The target was the xanthine and CO dehydrogenases maturation factor (XdhC/CoxF family) from Paracoccaceae.

Target sequence, possibly a single domain: MVVFGEGPEADGFAMLAAAAGYPVARPDRARPEEIDPRSAVVLFFHDHERELDILTAALDSDAFWIGAQGSRTAHARRCEGLQDRGVAKPAIDRVRGPIGLIPGTRDPRVLSISVLAEIIEAAR

Starting nanobody, numbered sequentially along the chain: QVQLQESGGGLVQPGGSLRLSCAASGSIRIILRMGWYRQTPGNQRELVATIFITGRTDYADSLKGRFTISRENAENTVYLQMNSLKPEDTAIYYCKYRVHIGRIDVEDYWGQGTQVTVSS

All structures and binding effects were computed predictions, with no experimental measurements behind them.

With the starting nanobody as the template, R103V kept predicted affinity about at baseline. The CDR3 arginine had hydrogen-bonded to the backbone of target E121 and R124 and rested against A122, A123 and R124. Valine made only nonpolar contacts, with target F64 and A123, which suggested that those hydrogen bonds were dispensable. The template stayed as it was.

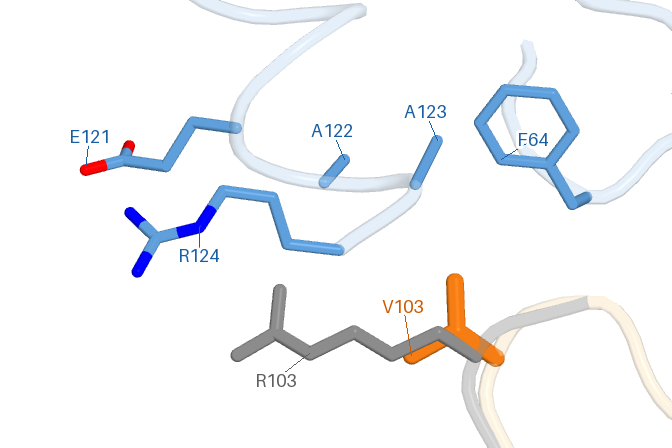
R103V beside target F64 and E121 to R124, with the old side chain in gray, the new one in orange and target residues in blue. Here and below, any dashes link polar atoms that lie close in one sampled model; the discussion ignores those that don't recur across predictions.

The next mutant was T57L+R103P, and predicted affinity improved. Binder position 57, in CDR2, had no lasting contact with the target as either residue. P103 gave up the arginine's hydrogen bonds but still lay against target A123 and R124. Proline may have stiffened CDR3 in a useful shape, though neither change was tested alone. This mutant became the template.

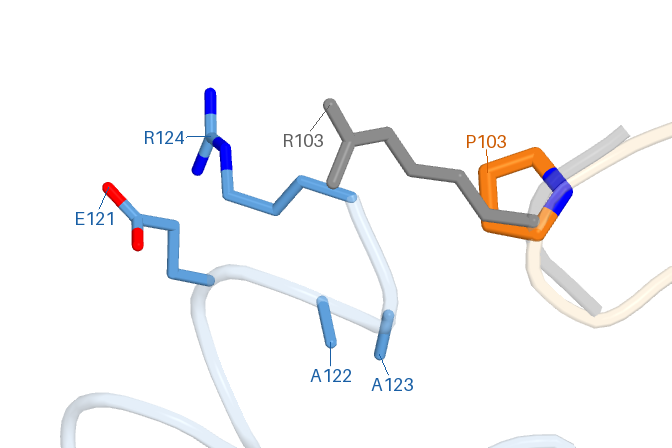
R103P with target E121, A122, A123 and R124.

With F52E+T54V+I104L, the binder ranked far below the template in predicted binding. No reliable bound arrangement emerged. In the template, F52 and T54 of CDR2 had both touched target D60, and I104 of CDR3 had met target R38, F64 and A123. Glutamate would bring a negative charge near D60, and valine lacks the hydroxyl with which threonine could bond to it. Either could have contributed, as could the reshaped side chain at 104.

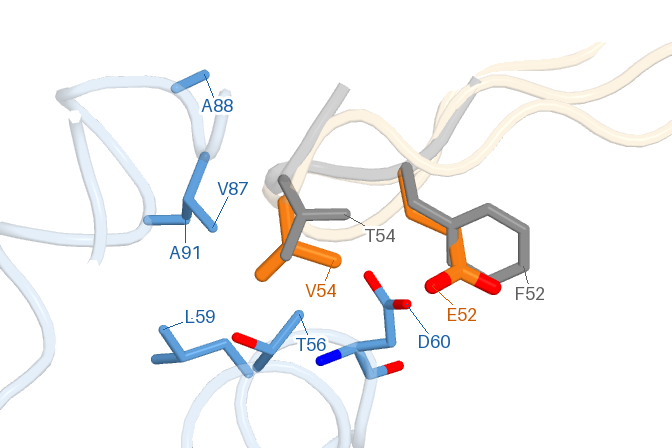
T54V and F52E, laid onto the earlier design's pose, near target L59, D60, V87, A88 and A91.

When L32H was introduced, the computed verdict was weaker binding. Like the CDR1 leucine, histidine leaned on target D62, and it added a hydrogen bond to the backbone of S61. However, binder H100 moved its hydrogen bond from the backbone of target D62 to that of P37. The new polar contact may not have repaid this disturbance.

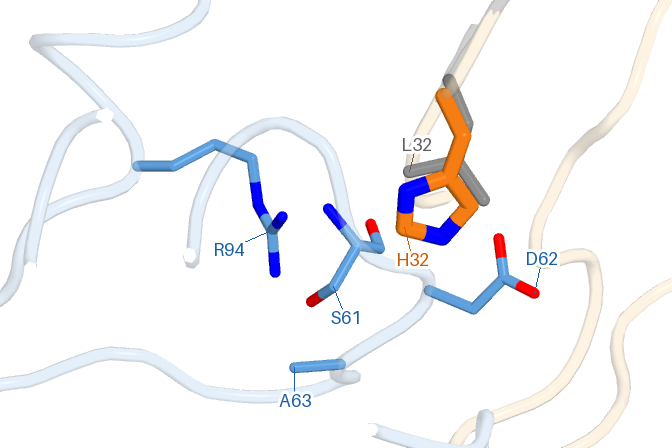
L32H with target S61, D62, A63 and R94.

Against the template, R33N+H100Y+I104W sharply lowered predicted affinity. The complex could not be modelled with confidence. R33, in CDR1, had formed a salt bridge with target D62 and a hydrogen bond to the backbone of D60, and neutral asparagine could not supply that charge. Larger rings also replaced binder H100 and I104, both next to target F64. Lost attraction and crowding were both plausible causes.

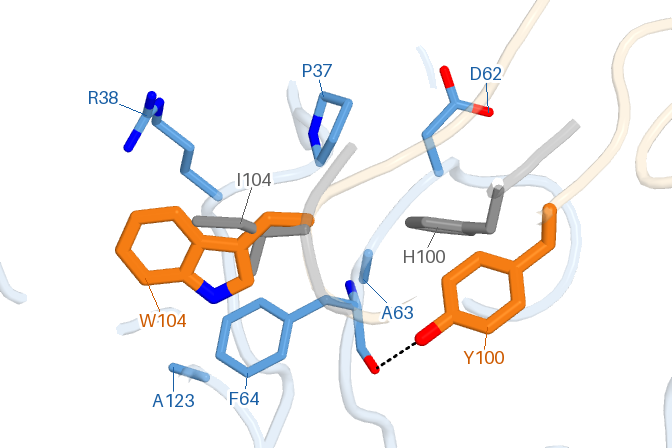
I104W and H100Y near target P37, R38, D62, A63, F64 and A123.

G55Y came next, and predicted affinity worsened. The CDR2 glycine had only grazed target A88, whereas tyrosine settled against it, and binder H100 gained a hydrogen bond to the backbone of target A63. These added contacts did not explain the loss. Glycine may have allowed a backbone turn that larger residues adopt less easily.

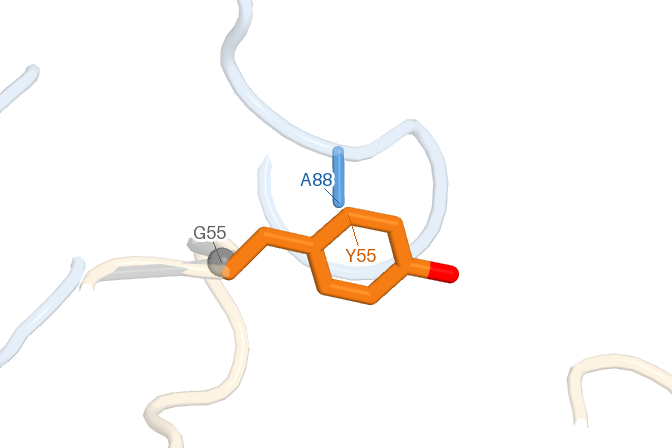
G55Y next to target A88.

With L32Y+V106F, the binder fell far below the template as a predicted binder. The modelling found no convincing way for it to sit on the target. L32 had rested on target D62, and V106, in CDR3, on target P37. Aromatic rings may have been too bulky for one or both sites.

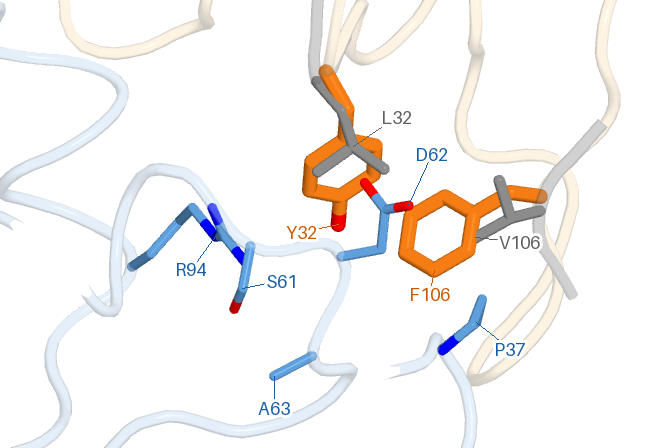
L32Y and V106F near target P37, S61, D62, A63 and R94.

For L32N+P103A+I104F, the predicted verdict was a large impairment. N32 bonded to the backbone of target S61 but no longer lay against D62. A103 kept target A123 and lost R124, while F104 had the same partners as isoleucine. Binder H100 still touched target D62 but lost its hydrogen bond there and its contact with F64. As with L32H, a polar residue at 32 coincided with a displaced H100, though here the other changes could have been responsible.

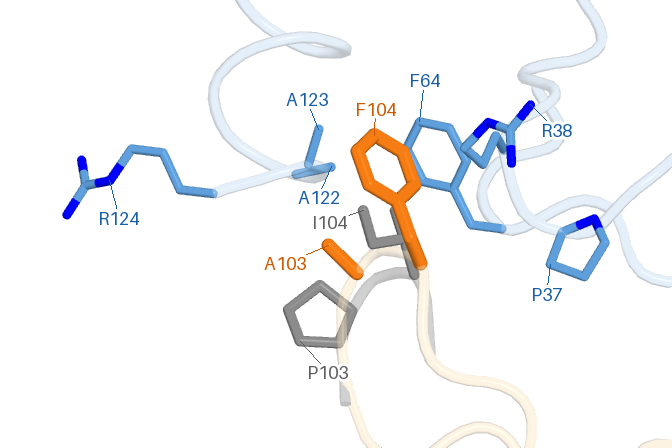
I104F and P103A with target P37, R38, F64 and A122 to R124.

Relative to the template, R56H left predicted affinity about level. The CDR2 arginine's salt bridge with target D60 became a hydrogen bond from histidine. Binder T54 lost its packing against D60, and binder H100 picked up target P37. A full positive charge therefore seemed optional at 56, but the change was not carried forward.

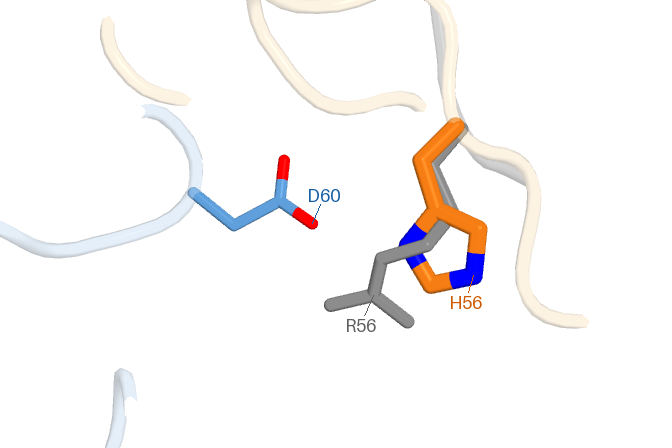
R56H facing target D60.

The following mutant was G55M+R56N, for which predicted affinity dropped. N56 touched and hydrogen-bonded to target D60 in place of the salt bridge, while M55 only skimmed target A88. Since R56H had been tolerated and G55Y had not, losing the glycine was the likelier cause, although asparagine could not be ruled out.

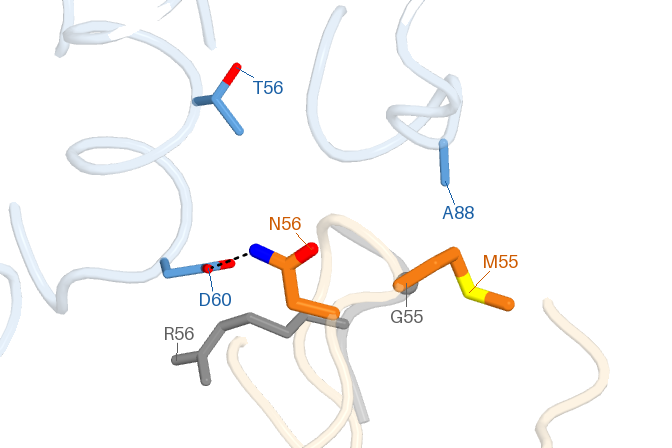
R56N and G55M near target T56, D60 and A88.

With I30L, the binder ranked above the template in predicted binding. Both isomers lay against target R94 from CDR1, so the contacts did not account for the gain. Leucine branches farther from the backbone and may have fitted the arginine's aliphatic stem more comfortably. This mutant became the template.

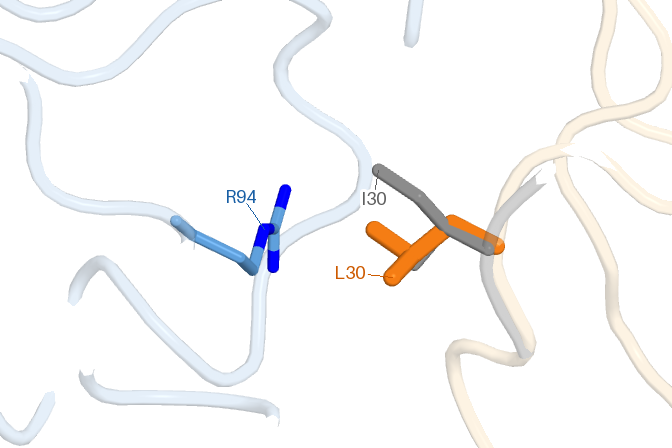
I30L against target R94.

Once L32R+F52K was introduced, the computed verdict was much poorer binding. No trustworthy complex was obtained. L32 had lain against target D62 and F52 against target D60, so positive charges might have seemed a natural match. Binder R33, R56 and R98 already paired with those aspartates, however, and further cations may have repelled these arginines while removing useful nonpolar surface.

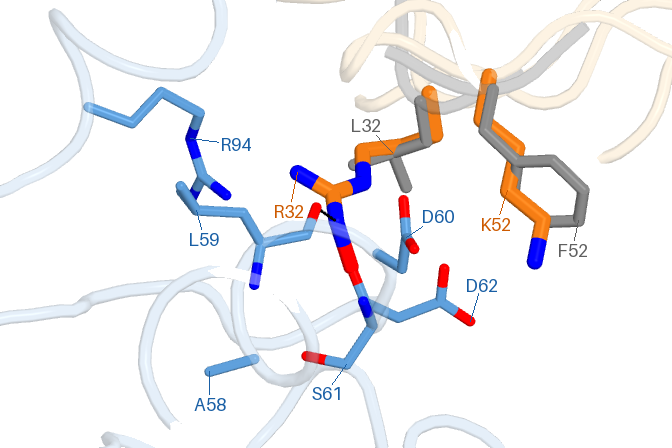
L32R and F52K near target L59, D60, S61, D62 and R94.

Measured against the template's prediction, R98S+P103W+V106I greatly lowered modelled affinity. The binder's placement became uncertain. Serine removed the salt bridge from R98 of CDR3 to target D62. Tryptophan added much bulk where P103 had met target A123 and R124, and isoleucine added a little beside target P37. The lost charge pair was a reasonable suspect, but its effect was not isolated.

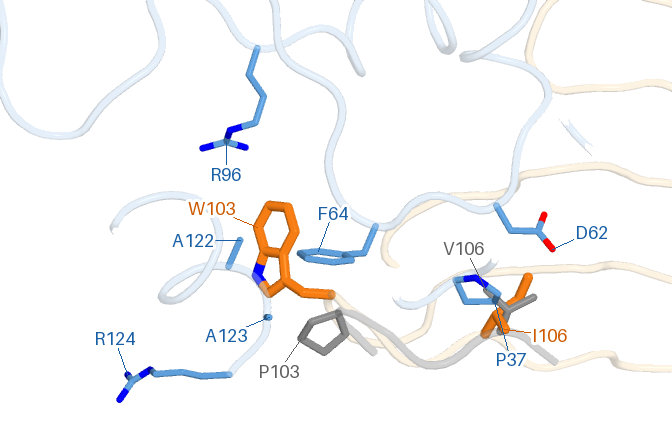
P103W and V106I near target P37, F64 and A122 to R124.

T54V was then tried alone, and predicted affinity worsened. Valine kept the main-chain hydrogen bond with target A88 and the packing against L59, D60 and A91, but lost the hydrogen bond to D60 and the contact with V87. The two side chains are nearly the same shape, so the threonine hydroxyl appeared to be what mattered.

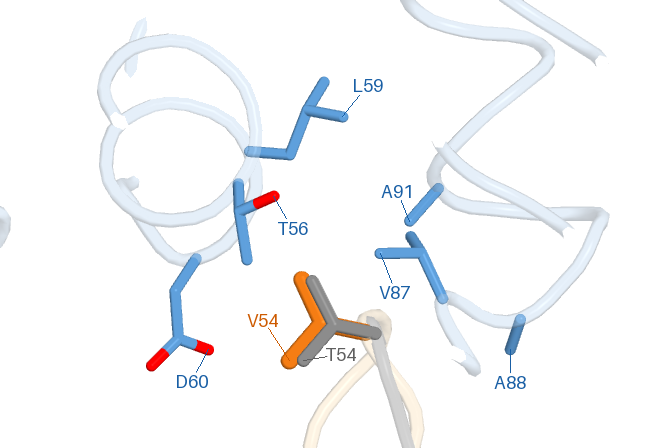
T54V among target T56, L59, D60, V87, A88 and A91.

With L30T+P103H+E107V, the binder's predicted rank was far below the template's. T30 scarcely reached target R94, and binder R29 came near the like-charged target R96. H103 touched target A122 to R124 and bonded to the backbone of A122 and R124, while binder H100 gained a bond to the backbone of target A63. Position 107, in CDR3, had no stable contact before or after. The extra hydrogen bonds evidently did not offset the costs, which may have lain in CDR1.

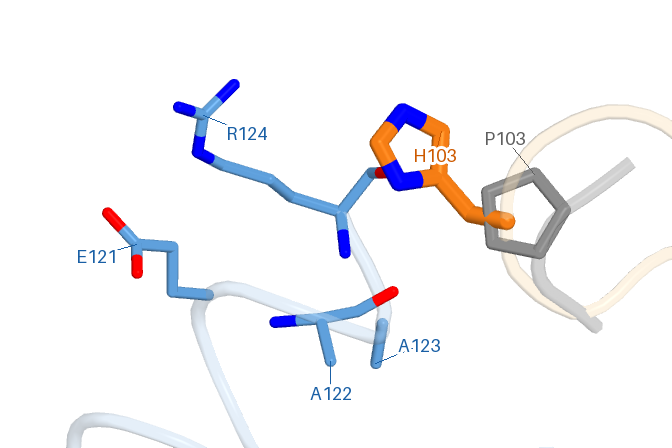
P103H with target E121, A122, A123 and R124.

On introducing R29L+M34V+H100R, the predicted verdict was an improvement. R100 kept histidine's contact with target F64 and its hydrogen bond to the backbone of D62, and it also bonded to the backbone of A63, despite lying near the positive target R94. Binder T54 gained a backbone hydrogen bond to target D60, and binder R98 added packing against D62. CDR1 positions 29 and 34 made no persistent target contact either way. R100 offered the most direct explanation, but the other changes may have helped by altering charge or loop shape. All were carried into the new template.

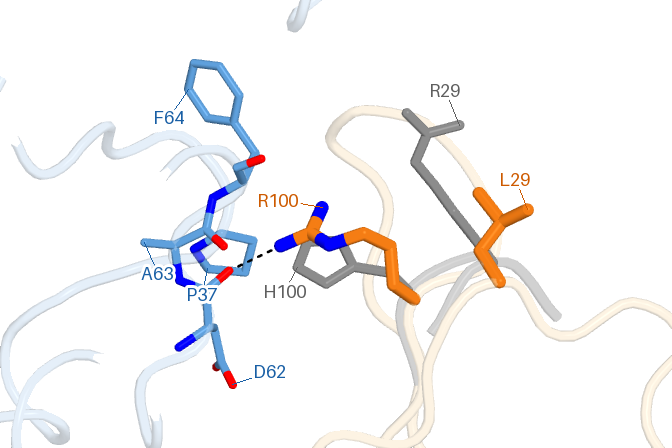
H100R and R29L, shown with target P37, D62, A63 and F64.

With that template as the baseline, L30T+R100F+P103H cut predicted affinity steeply. T30 lost its hold on target R94. F100 stayed against target F64 but had no side-chain donor for the backbone of D62 and A63, and H103 touched only target R124. Each changed position had given up contacts, so the damage may have been shared.

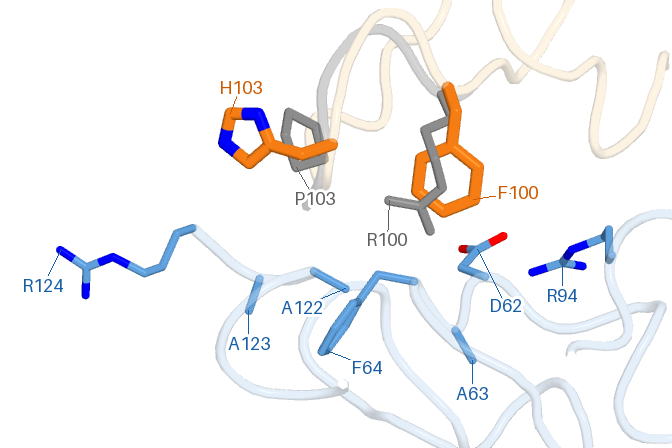
R100F and P103H with target D62, A63, F64, R94 and A122 to R124.

I53Y was tried, and predicted affinity worsened greatly. Like the CDR2 isoleucine, tyrosine lay against P90, A91 and R94 on a target helix, and it added a hydrogen bond to the backbone of P90. Its binder neighbour T54 lost the backbone hydrogen bond to target D60. The larger ring may have nudged CDR2 out of position.

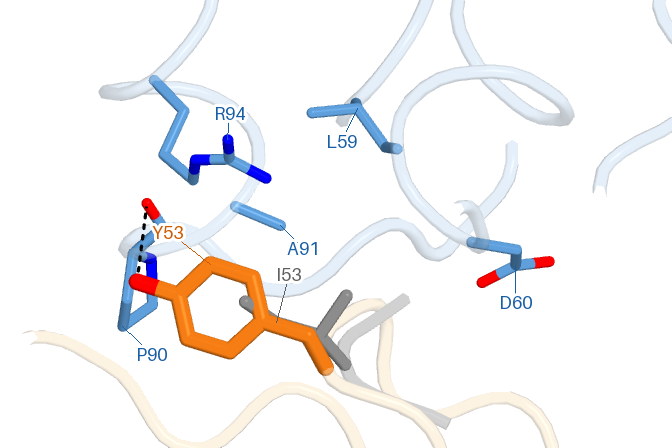
I53Y with target L59, D60, P90, A91 and R94.

The best design overall carried R29L+I30L+M34V+T57L+H100R+R103P. It ranked far above the starting nanobody in predicted binding, and its interface was modelled with confidence.

Final sequence: QVQLQESGGGLVQPGGSLRLSCAASGSILLILRVGWYRQTPGNQRELVATIFITGRLDYADSLKGRFTISRENAENTVYLQMNSLKPEDTAIYYCKYRVRIGPIDVEDYWGQGTQVTVSS

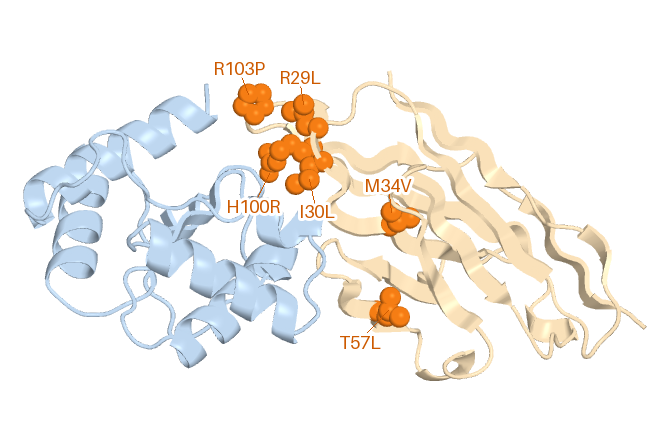
The whole final complex, with the target in pale blue, the binder in pale orange and the side chains that differ from the start as orange spheres.

The predictions favored a binder built around target D60 and D62. Binder R33 and R98 formed salt bridges with D62, and arginine at 100 donated hydrogen bonds to the nearby backbone, although these residues were only changed in combination with others. Target D60 was best served by threonine at binder position 54, whose hydroxyl had direct support, and it accepted arginine or histidine at 56.

Around this polar centre, the models favored nonpolar side chains on the binder: leucine at 30 and isoleucine at 53 against target R94, L32 and F52 beside the aspartates, and I104 and V106 toward target F64 and P37. Position 103 did not need arginine's hydrogen bonds, and proline there was part of an improved mutant.

The predictions argued against replacing binder G55, putting polar or charged residues at 32 or 52, and shortening 30 to threonine. They also disfavored aromatic rings at 53, 104 or 106. Several of these warnings rested on combined changes, but the single changes at 32, 53 and 55 each showed that an added contact could come with weaker predicted binding.